Side-chain replacements in an antibody Fv against an archaeal ArsR family regulator

The target is an ArsR family transcriptional regulator from Hadesarchaea archaeon.

Target sequence: MADEETVLQIVRMLAGGGKKISELASATDLPRWKVARLLKRLEKLGFLRSEDEVKFSPGRPAKIYSLTREGIGFFSKRGLRLVEARRDLASGNSG

Starting Fv, with heavy (HC) and light (LC) chains each numbered sequentially: VH: EVQLVESGGGLVQPGGSLRLSCAASGFTLSSYFMSWVRQAPGKGLEWVSLILRNGDTSYADSVKGRFIISRDNSKNTLYLQMNSLRAEDTAVYYCARVSISLNFDVWGQGTTVTVSS VL: DIQLTQSPSFLSASVGDRVTITCRASQGFSMFVAWYQQKPGKAPKLLIYGVSFLQSGVPSRFSGSGSGTEFKLTISSLQPEDFATYYCQQFDLDLTFTFGQGTRLEIK

All structures and binding outcomes here are computed predictions, and none comes from an assay.

In the first round, HC Leu102→Tyr/LC Tyr49→Phe likely loses on binding against the reference, initially the starting design. HC Tyr102 keeps the leucine's contact with target Leu45, hydrogen-bonds to its backbone and reaches target Phe47. LC Phe49, however, lacks the hydroxyl that bonded to target Lys77, and HC Ser101 and LC Leu93 lose contacts. These losses may outweigh the gains.

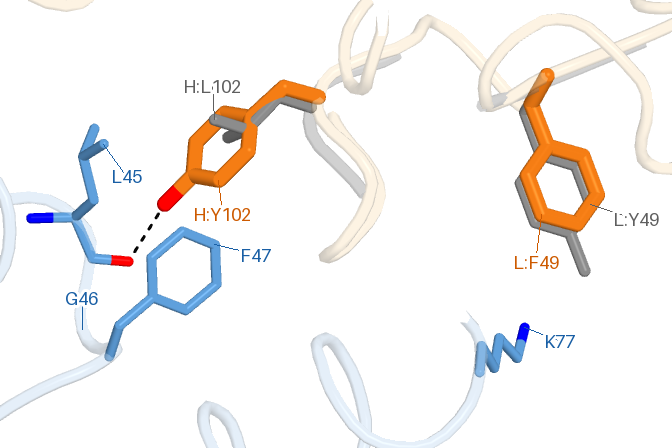
HC Leu102→Tyr/LC Tyr49→Phe near target Leu45, Phe47 and Lys77, with old side chains gray, new ones orange and target residues blue. Here and below, any dashes link polar atoms that lie close in one sampled model; some don't hold up in repeat predictions, and the text doesn't count them.

The predicted affinity conferred by HC Asn54→Arg/HC Ile100→His exceeds that of the reference, and both replacements are carried forward. HC His100 gives up the isoleucine's contact with target Phe47 but hydrogen-bonds to target Glu70. Neither residue at HC 54 touches the target consistently, yet neighboring HC Arg53 gains a salt bridge to Glu70 and a hydrogen bond to the target Leu45 backbone. This polar network may be the benefit, though neither replacement is isolated.

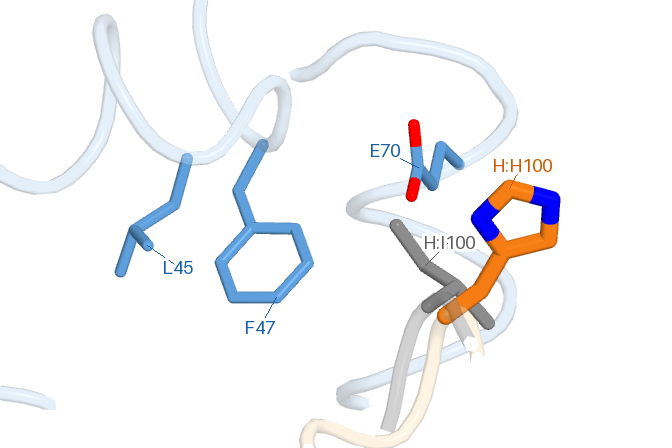
HC Ile100→His with target Leu45, Phe47 and Glu70.

For LC Phe91→Tyr/LC Leu93→Arg, the binding outlook is likely strongly negative. In the reference, LC Phe91 rests against target Leu45, while LC Leu93 skims target Val7, Leu38, Arg41, Leu42 and Leu45. The variant cannot be placed reliably, so its contacts are unknown. A hydroxyl and a positive charge may both suit this largely nonpolar, arginine-edged patch poorly.

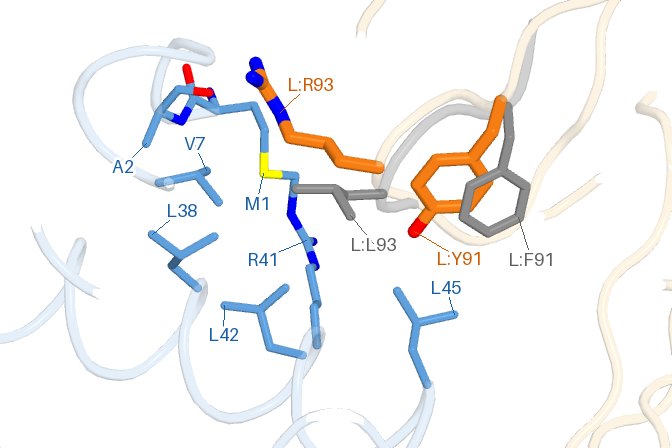
LC Phe91→Tyr/LC Leu93→Arg laid onto the reference pose, near target Val7, Leu38, Arg41, Leu42 and Leu45.

The predicted effect of HC Asp56→Asn/HC Ser101→Gly/LC Phe32→Leu on binding is a large reduction. Neutral HC Asn56 loses the salt bridge to target Lys44. HC Gly101 bonds through its backbone to target Arg78, which the serine only grazed. LC Leu32 still meets target Phe74, but LC Met31 no longer does. Lost charge pairing and a smaller nonpolar surface could both contribute.

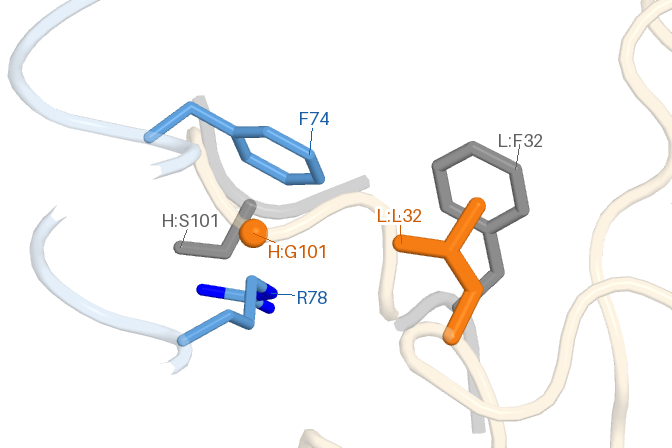
HC Ser101→Gly/LC Phe32→Leu with target Phe74 and Arg78.

Against the reference, LC Gly28→Leu/LC Tyr49→Trp likely ties on binding and is not retained. LC Leu28 stays as marginal to target Glu4 as the glycine. LC Trp49 leans on target Lys77, which the tyrosine only brushes in this reference. Extra bulk at these peripheral sites appears to add little.

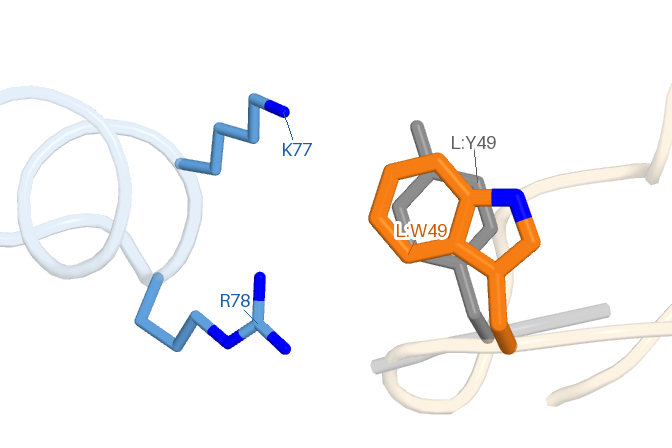
LC Tyr49→Trp with target Lys77 and Arg78.

The computed affinity conferred by HC Phe33→Trp/LC Gly50→His trails that of the reference. HC Trp33 preserves the contact with target Leu45, and LC His50 reaches target Phe74 and Lys77, which the glycine did not. However, LC Leu95 leaves Leu45, and the LC Met31 backbone loses its bond to target Arg78, although LC Ser30 gains one. The larger side chains may displace their neighbors.

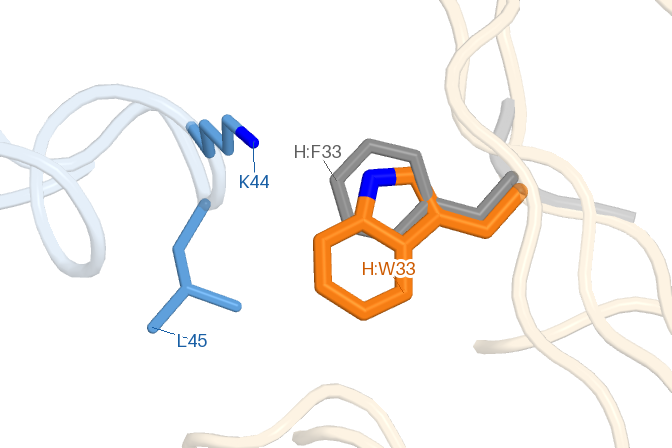
HC Phe33→Trp with target Lys44 and Leu45.

The binding outlook for LC Phe91→Tyr/LC Leu93→Val is likely strongly negative. Again no dependable complex emerges, although valine keeps LC 93 nonpolar. Suspicion therefore falls on the shared LC Tyr91, whose hydroxyl may be hard to accommodate beside target Leu45, but it is never tested alone.

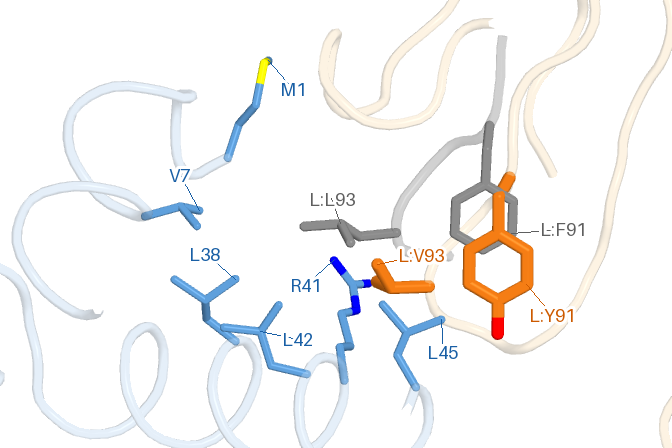
LC Phe91→Tyr/LC Leu93→Val near target Val7, Leu38, Arg41, Leu42 and Leu45.

The effect of HC Phe33→Tyr/HC Leu102→Tyr on modelled binding is a steep reduction. Both original residues touch target Leu45, and HC Leu102 also meets target Phe47. The variant's placement is too uncertain to assign contacts. Since HC Tyr102 could be accommodated in the first round, HC Tyr33 or crowding between the two rings may be responsible.

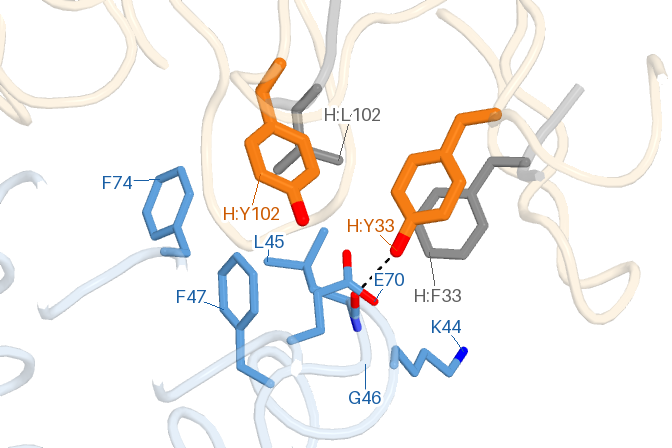
HC Phe33→Tyr/HC Leu102→Tyr near target Lys44, Leu45, Phe47 and Phe74.

Against the reference, HC Leu52→His/HC Ser101→Thr/LC Phe91→Ile likely loses heavily on binding. HC His52 trades side-chain packing against target Lys44 for a bond to its backbone, and the salt bridge from HC Asp56 disappears. HC Thr101 meets target Phe74 more closely than the serine, but LC Ile91 falls away from target Leu45. This further suggests that LC 91 needs the shape of phenylalanine, without proving it.

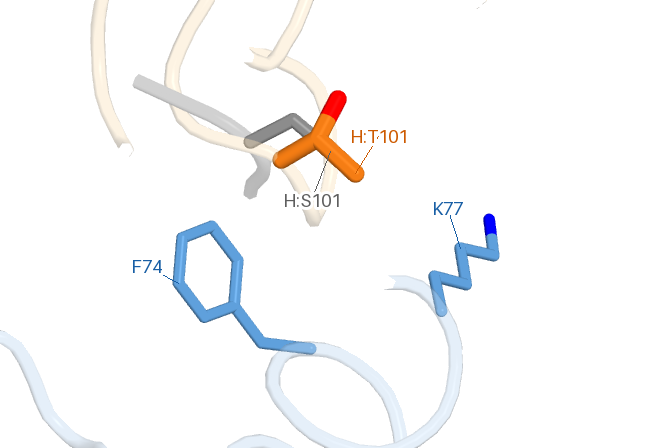
HC Ser101→Thr with target Phe74 and Lys77.

The affinity expected from HC Ser101→Asp/LC Met31→Phe exceeds that of the reference, and the pair is carried forward. Where the serine made only glancing contact, HC Asp101 forms salt bridges with target Lys77 and Arg78. LC Phe31 takes the methionine's place among target Glu4, Leu8, Phe74 and Arg78, keeping the backbone bond to Arg78 but not that to Glu4. LC Phe53 also gains contact with Arg78. Charge complementarity is a plausible explanation, though the new ring may contribute.

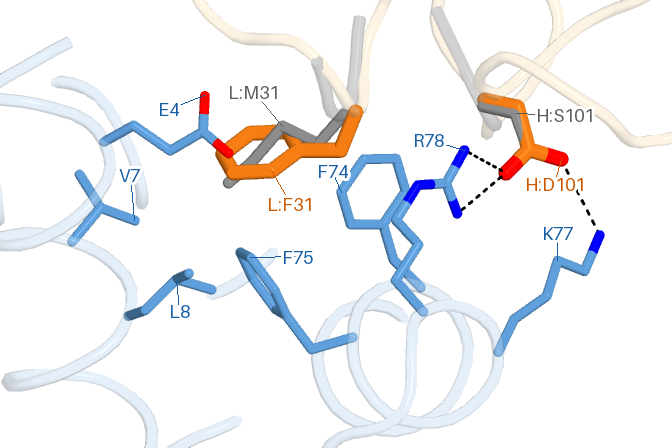
HC Ser101→Asp/LC Met31→Phe with target Glu4, Leu8, Phe74, Lys77 and Arg78.

For HC Leu102→Trp/LC Leu95→Ile, the binding outlook is likely negative. Both positions keep touching target Leu45, and HC Trp102 extends to target Phe47, but HC Arg53 loses its bond to the Leu45 backbone. The contacts do not clearly explain the decline, although it echoes the earlier results with large rings at HC 102.

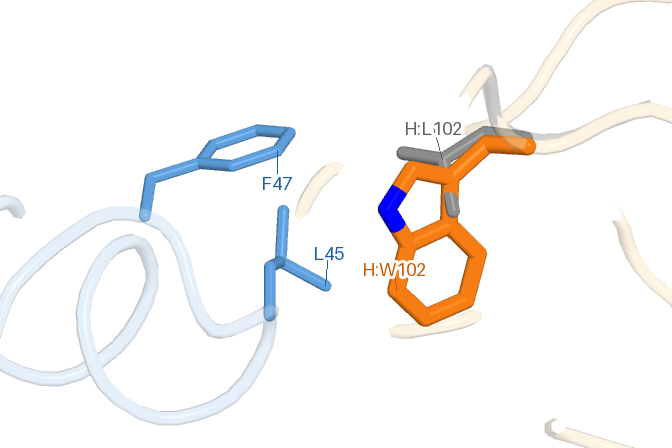
HC Leu102→Trp with target Leu45 and Phe47.

The predicted effect of HC Asp56→Thr/HC Asp101→Glu on binding is roughly neutral, and the reference stands. HC Thr56 gives up the salt bridge to target Lys44. HC Glu101 keeps those to target Lys77 and Arg78, and its longer chain contacts target Phe74. Either the Lys44 pairing is dispensable or the glutamate offsets its loss.

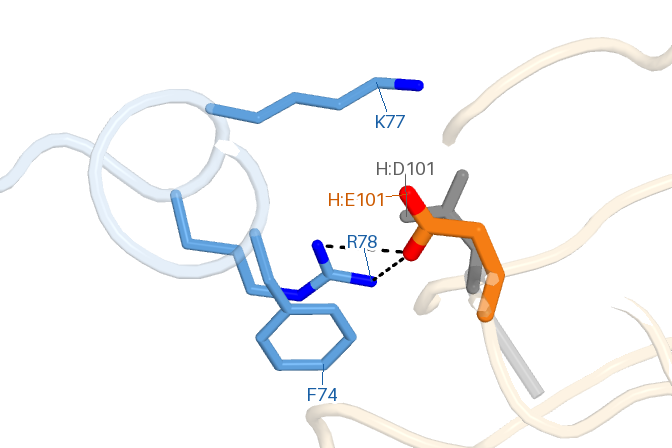
HC Asp101→Glu with target Phe74, Lys77 and Arg78.

Against the reference, LC Leu93→Met/LC Leu95→Thr likely ties on binding and is set aside. Flexible LC Met93 retains target Arg41 and Leu42 and adds Leu45, while LC Thr95 shifts from Leu45 to target Lys44. One residue may simply take over the other's role in covering Leu45.

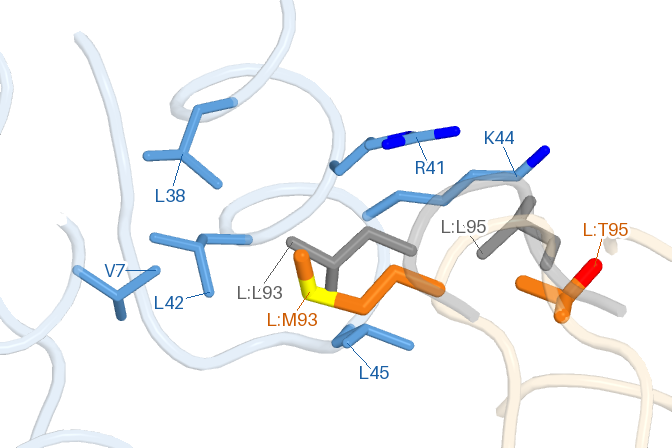
LC Leu93→Met/LC Leu95→Thr with target Arg41, Leu42, Lys44 and Leu45.

The modelled affinity conferred by HC Phe33→His/HC His100→Ile/LC Phe29→Leu exceeds that of the reference, and all are carried forward. HC His33 stays against target Leu45 and hydrogen-bonds to its backbone, a bond HC Arg53 relinquishes. The restored HC Ile100 exchanges a hydrogen bond to target Glu70 for packing across target Gly46, Phe47 and Glu70. LC Leu29 keeps target Asp3 and Glu4 but not Val7. Elsewhere, LC Phe32 regains Phe47, while LC Asp94 loses its salt bridge to target Arg41. A compact polar ring and fuller coverage of Phe47 may act together.

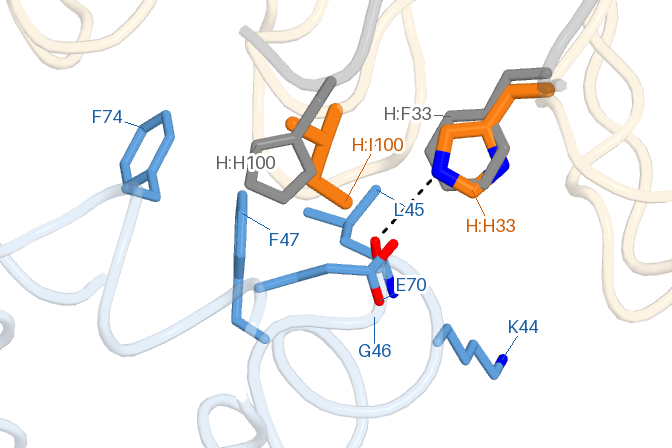
HC Phe33→His/HC His100→Ile with target Leu45, Gly46, Phe47 and Glu70.

The binding outlook for HC Asp101→Thr/LC Phe32→Trp/LC Phe53→Gln is likely strongly negative. HC Thr101 still touches target Phe74 but cannot form the salt bridge to target Arg78, and LC Trp32 meets the same target residues as the phenylalanine, Phe47 and Phe74. LC Gln53 largely withdraws from target Lys77 and Arg78, and LC Tyr49 loses its bond to Lys77. Releasing this basic pair probably accounts for much of the decline.

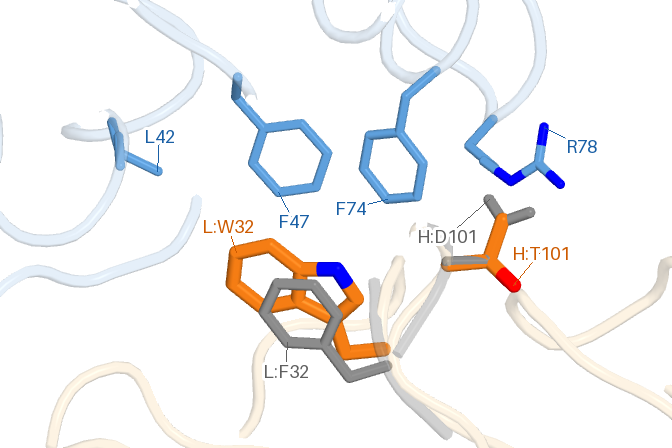
HC Asp101→Thr/LC Phe32→Trp with target Phe47, Phe74 and Arg78.

The best design is that of round fourteen, which has a confidently modelled interface and is predicted to bind far better than the start. It carries HC Phe33→His/HC Asn54→Arg/HC Ser101→Asp/LC Phe29→Leu/LC Met31→Phe, and HC Arg54 now forms a salt bridge with target Glu43.

Final sequence: VH: EVQLVESGGGLVQPGGSLRLSCAASGFTLSSYHMSWVRQAPGKGLEWVSLILRRGDTSYADSVKGRFIISRDNSKNTLYLQMNSLRAEDTAVYYCARVSIDLNFDVWGQGTTVTVSS VL: DIQLTQSPSFLSASVGDRVTITCRASQGLSFFVAWYQQKPGKAPKLLIYGVSFLQSGVPSRFSGSGSGTEFKLTISSLQPEDFATYYCQQFDLDLTFTFGQGTRLEIK

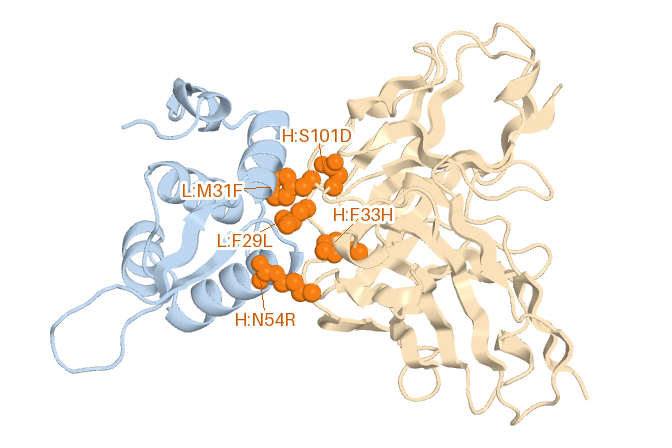
The whole final complex, with the target pale blue, the binder pale orange and side chains that differ from the start as orange spheres.

The predictions favor close coverage of the target's nonpolar Leu45, Phe47 and Phe74, surrounded by complementary charges. Leu45 is enclosed by HC His33, which also bonds to its backbone, and by HC Leu52, LC Phe91 and LC Leu95. Phe47 suits aliphatic HC Ile100 and HC Leu102, while phenylalanines at LC 31 and 32 cover Phe74. Target Lys77 and Arg78 favor a carboxylate at HC 101, supported by LC Phe53 and LC Tyr49. HC Arg53 and HC Arg54 pair with target Glu70 and Glu43, and LC Ser30 bonds to target Glu4. HC Asp56 pairs with target Lys44 but appears more replaceable.

Because the replacements always come in combination, the cautions are inferences. The predictions disfavor tyrosine or tryptophan at HC 33 and HC 102, substitution of LC Phe91 or LC Phe32, and loss of the acidic and aromatic partners of target Lys77 and Arg78.